The target is 8-oxo-dGTP diphosphatase from Streptomycetaceae.

Target sequence: MTGTRIVVGAAILHRGRLLAACRSAPAALAGGWEFPGGKVEPGEDETAALVRECREELGVTVRPVRRLPGAWPLGKGYVLHVWLADLVSGEPRPLQDHSEVRWLAPAAVADLDWLAADRPAVDLVAAVMGEPATGKRVIGDESLPMRR

Starting minibinder: SEEKRQKYIKLIMEEVEKDNKKQTPPEKILTEKEKKLFLSVLNQYSERILKIILKVLKSGRFNTAESVRLIIEYNLQ

All structures and outcomes here are computed by a structure prediction model rather than measured, so real binding may differ.

Q: Binder residue I71, in helix 4, rests against target A127 and V128. What does I71M do?

A: Predicted affinity is about the same, so the starting design remains the incumbent. Methionine reaches the same residues, although binder Y45 loses its hydrogen bond to the target A127 backbone. A flexible hydrophobic chain seems an adequate substitute for isoleucine here.

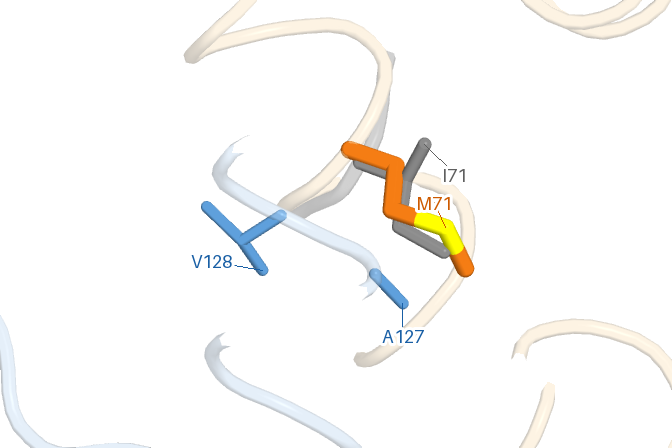
I71M beside target A127 and V128, with the old side chain gray, the new one orange and target residues blue. Throughout, dashed lines are the polar contacts of just the one model drawn; the text goes by what most predictions agree on, which may be fewer bonds.

Q: In helix 3, binder R48 touches target A107 and forms a salt bridge with target E131. How does R48E fare?

A: The mutant ranks worse and is dropped. Glutamate finds no stable contact with the target, probably because reversing the charge turns attraction to E131 into repulsion.

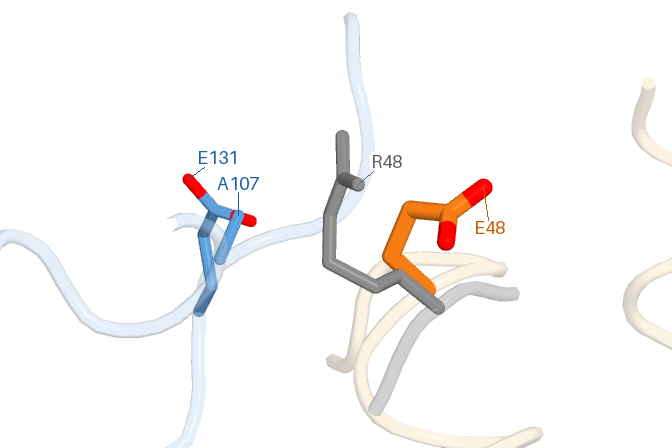
R48E with target A107 and E131.

Q: Binder E73, in helix 4, forms a salt bridge with target R66. What follows from E73Y?

A: The ranking hardly moves, and E73 stays. Tyrosine only grazes R66, which suggests that this salt bridge contributes little. Binder R5 also loses its proximity to the like-charged target K136, possibly offsetting a small cost.

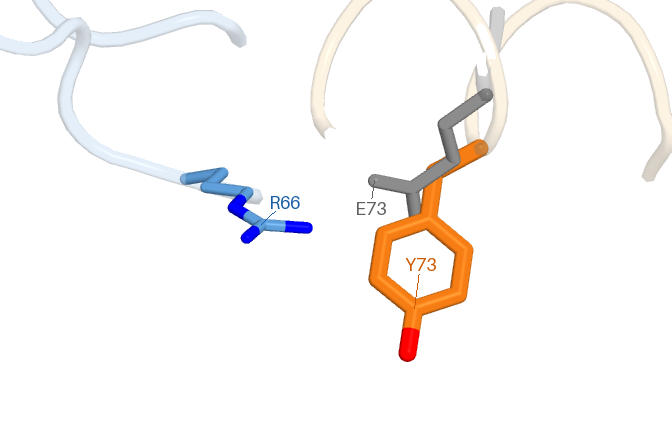
E73Y next to target R66.

Q: Binder S67, also in helix 4, makes only glancing contact with target P69 and L124. What is the effect of S67I?

A: It is predicted to improve binding, and this mutant becomes the incumbent. Isoleucine packs against both residues, and likely covers their nonpolar surface better than a small, polar serine can. The gain comes even though binder N43 and Y45 lose hydrogen bonds to target K136 and A127, respectively, and binder F62 leaves target P120.

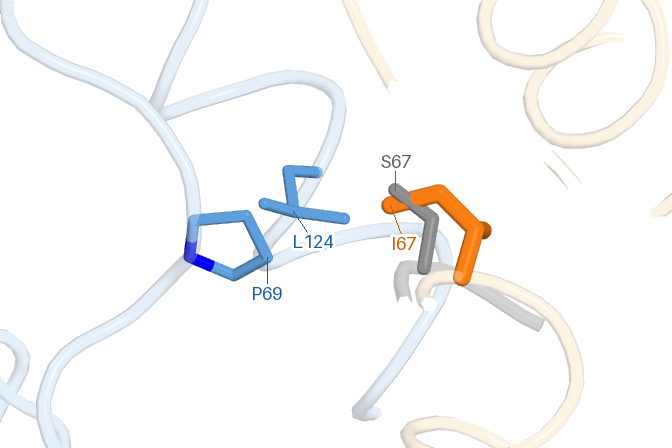
S67I with target P69 and L124.

Q: Binder S46, in the loop before helix 3, lies against target E131 and hydrogen-bonds to it through both backbone and side chain. How does S46M compare?

A: Predicted affinity is far lower, so serine is kept. Methionine retains the packing and the backbone bond but loses the side-chain bond. That loss alone may not account for so large a drop, and the contacts offer no further explanation.

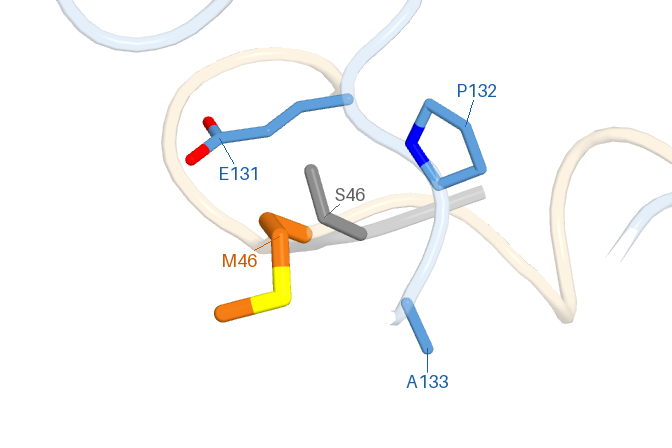
S46M alongside target E131, P132 and A133.

Q: In helix 4, binder L70 sits against target R66, L68 and V128. What happens with L70Y?

A: This mutant is far inferior by the score and is discarded. Tyrosine keeps those neighbors and also reaches target P69 and L84. The ring is probably too bulky for the space, so the added contacts may reflect crowding.

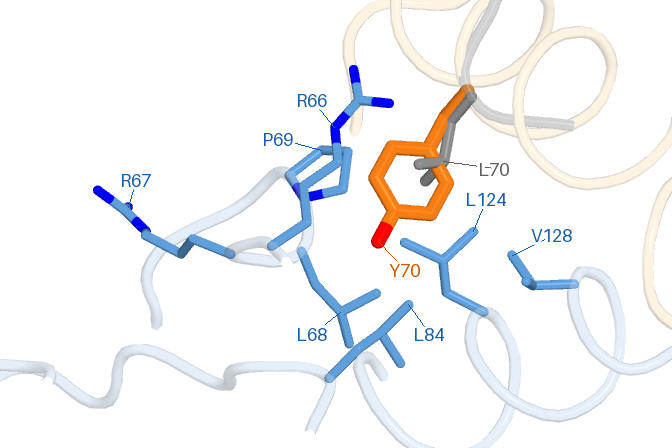
L70Y among target R66, L68, P69, L84 and V128.

Q: Binder loop residue Y45 leans on target G130. Where does Y45Q rank?

A: It ranks better, and the incumbent now carries S67I+Y45Q. Glutamine hydrogen-bonds to the backbone of target E131. Elsewhere, binder I52 and Y74 gain contact with target A127 and L84, respectively, and binder N75 bonds to the target V128 backbone. Removing the large ring may let the interface settle, so the credit need not belong to glutamine's own bond.

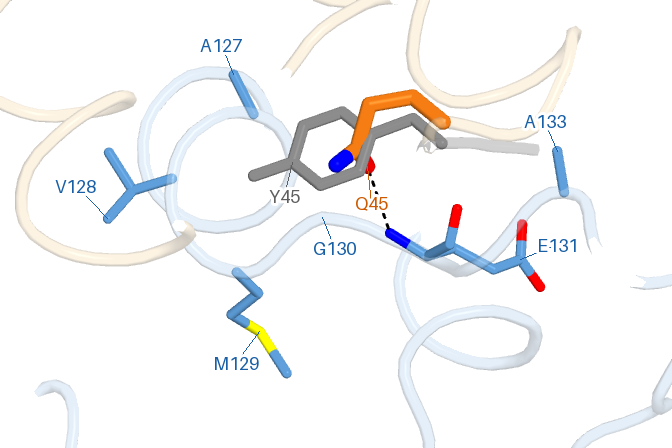
Y45Q near target A127, V128, G130 and E131.

Q: Binder N43, in helix 2, has no lasting contact with the target in the incumbent. What does N43E bring?

A: Predicted affinity is essentially unchanged, and the mutation is not kept. Glutamate just brushes target K136, apparently too loosely for the opposite charges to form a useful pair.

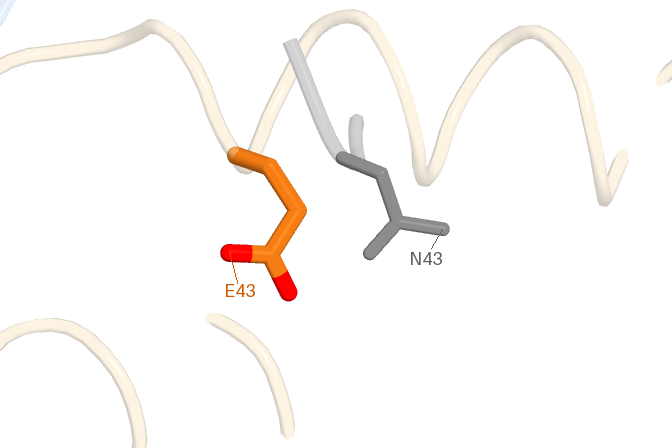
N43E, with no target residue near enough to be drawn.

Q: Binder S46 still packs against target E131, with backbone and side-chain hydrogen bonds. How does S46H turn out?

A: It ranks about level with the incumbent, which stays. Like methionine, histidine keeps the packing and backbone bond without the side-chain bond, so that bond appears dispensable. Nearby, binder I71 gains target V128, binder Y74 trades target L84 for M129, and binder R5 leaves target A133. Why methionine fares so differently is unclear, and the two mutants also differ at binder position 45.

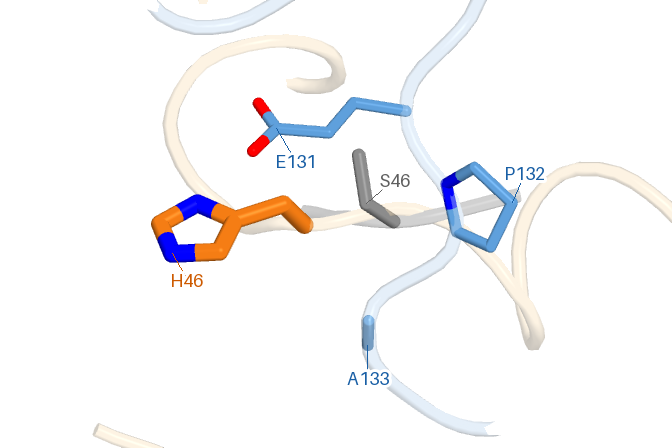
S46H with target E131, P132 and A133.

Q: Binder L70 now touches target R66 and V128. What comes of L70A?

A: There is little change in predicted affinity, and leucine remains. Alanine holds on to R66 alone, while binder I71 picks up target V128 and binder Y74 reaches target M129. Neighbors seem able to compensate for a smaller side chain here.

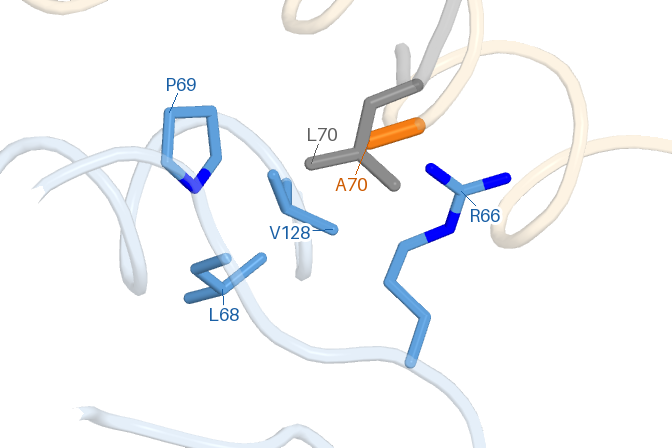
L70A facing target R66, L68, P69 and V128.

Q: In the incumbent, binder I71 contacts target A127. What is the result of I71Y?

A: Predicted affinity decreases sharply, and the mutant is set aside. Tyrosine touches target A127 and V128, while binder I67 and L70 gain target L124 and L68, respectively. These contacts do not explain the drop. Since methionine is tolerated, a plausible cause is that a rigid ring fits poorly between the binder and target helices.

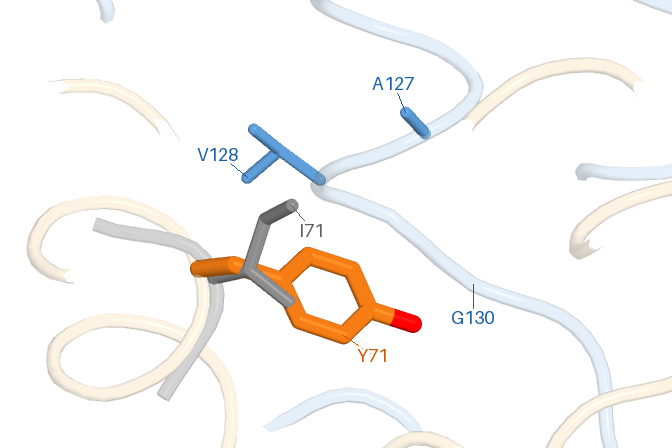
I71Y beside target A127, V128 and G130.

Q: Binder loop residue Q45 hydrogen-bonds to the backbone of target E131. What does Q45L do?

A: The mutant is roughly equal by the score, so Q45 is retained. Leucine gives up the bond and rests on target G130, as tyrosine does. Binder L70 and Y74 gain target P69 and R66, respectively, while binder I52 loses target A127. The benefit of Y45Q may therefore owe more to removing tyrosine than to adding a hydrogen bond.

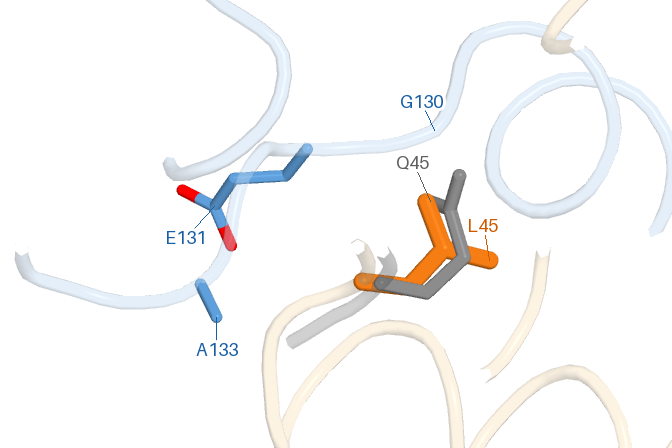
Q45L with target G130, E131 and A133.

Q: Binder I49, in helix 3, lies against target G130 and E131. How does I49Y fare?

A: It is predicted to impair binding severely and is rejected. Tyrosine extends its reach to target P106, A126 and A127, but binder R5, I52 and I71 lose contact with target A133, D123 and A127, respectively. The ring likely acts as a wedge, lifting other parts of the binder away.

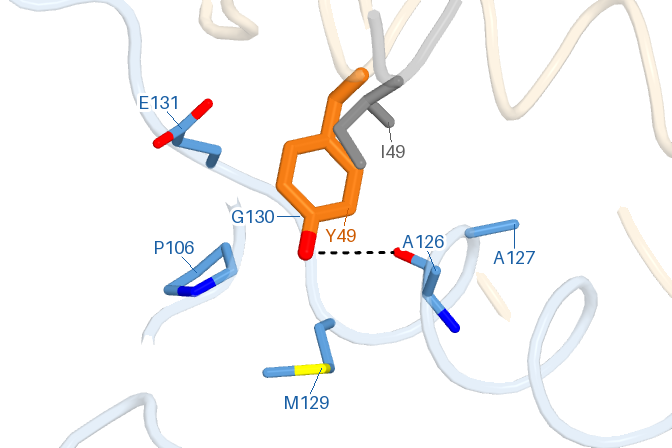
I49Y among target P106, A126, A127, G130 and E131.

Q: Back in helix 4, binder L70 meets target R66 and V128. Where does L70W rank?

A: It ranks far worse, and the incumbent stands. Tryptophan also touches target L68, P69 and L84, while binder I71 comes off target A127. With alanine tolerated and both aromatics penalized, this position appears to have an upper size limit.

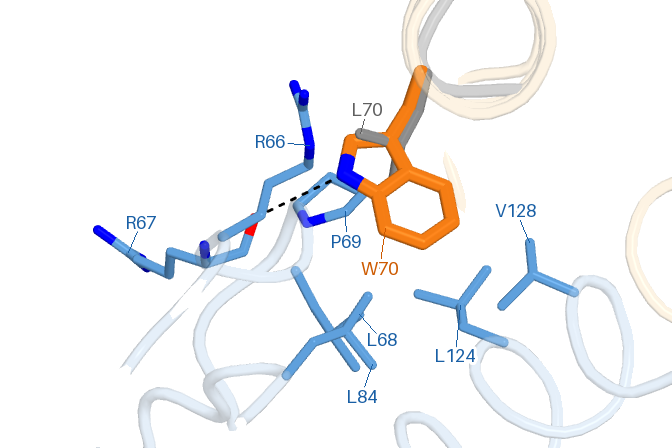
L70W, with the old binder overlaid on the new pose, near target R66, L68, P69, L84 and V128.

Q: Binder K55, in helix 3, forms a salt bridge with target D123. What is the effect of K55R?

A: Predicted affinity holds about steady, and lysine stays. Arginine makes the same bridge, suggesting that either positive side chain serves. Binder I67 gains target L124 as binder I52 loses target A127.

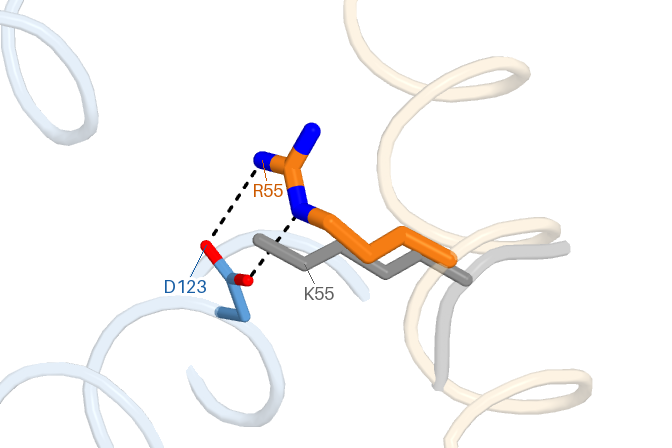
K55R next to target D123.

Q: Binder R61, in the loop before helix 4, rests on target P120. What happens with R61L?

A: The two designs rank about the same, and R61 is kept. Leucine also rests on P120, so this contact probably relies on the hydrocarbon part of the side chain more than on charge. Meanwhile, binder R48 switches its salt bridge from target E131 to D111.

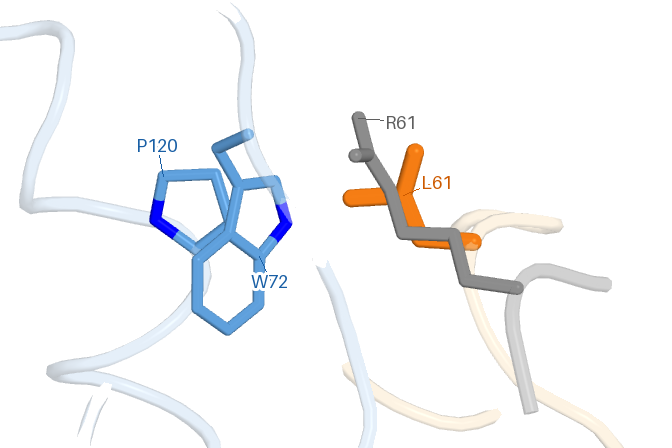
R61L with target W72 and P120.

The best design overall is S67I+Y45Q, which ranks far better than the start and has a confidently predicted interface.

Final sequence: SEEKRQKYIKLIMEEVEKDNKKQTPPEKILTEKEKKLFLSVLNQQSERILKIILKVLKSGRFNTAEIVRLIIEYNLQ

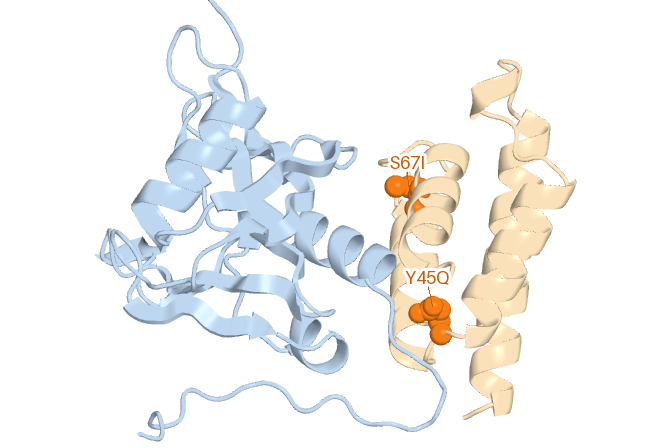
The whole final complex, with the target pale blue, the binder pale orange and the side chains changed by S67I+Y45Q as orange spheres.

The predictions favor a binder that covers the target's P120–V128 helix and neighboring P69 with a nonpolar face. Binder I52, I53, V56, F62 and Y74 contribute to this face, though their alternatives are untested. Isoleucine is preferred to serine at binder position 67. Position 70 accepts leucine or alanine, 71 accepts isoleucine or methionine, and 49 suits isoleucine.

Along the target's G130–A133 loop, the predicted interface uses backbone hydrogen bonds from binder Q44 and S46. Glutamine is favored over tyrosine at binder position 45, with leucine about as good, and serine or histidine serves at 46. Binder position 48 suits arginine facing target E131, and 55 takes lysine or arginine facing target D123, while 43, 61 and 73 seem more permissive. On the binder, the predictions argue against glutamate at 48, methionine at 46 and large aromatic rings at 49, 70 or 71, even when those rings touch more of the target.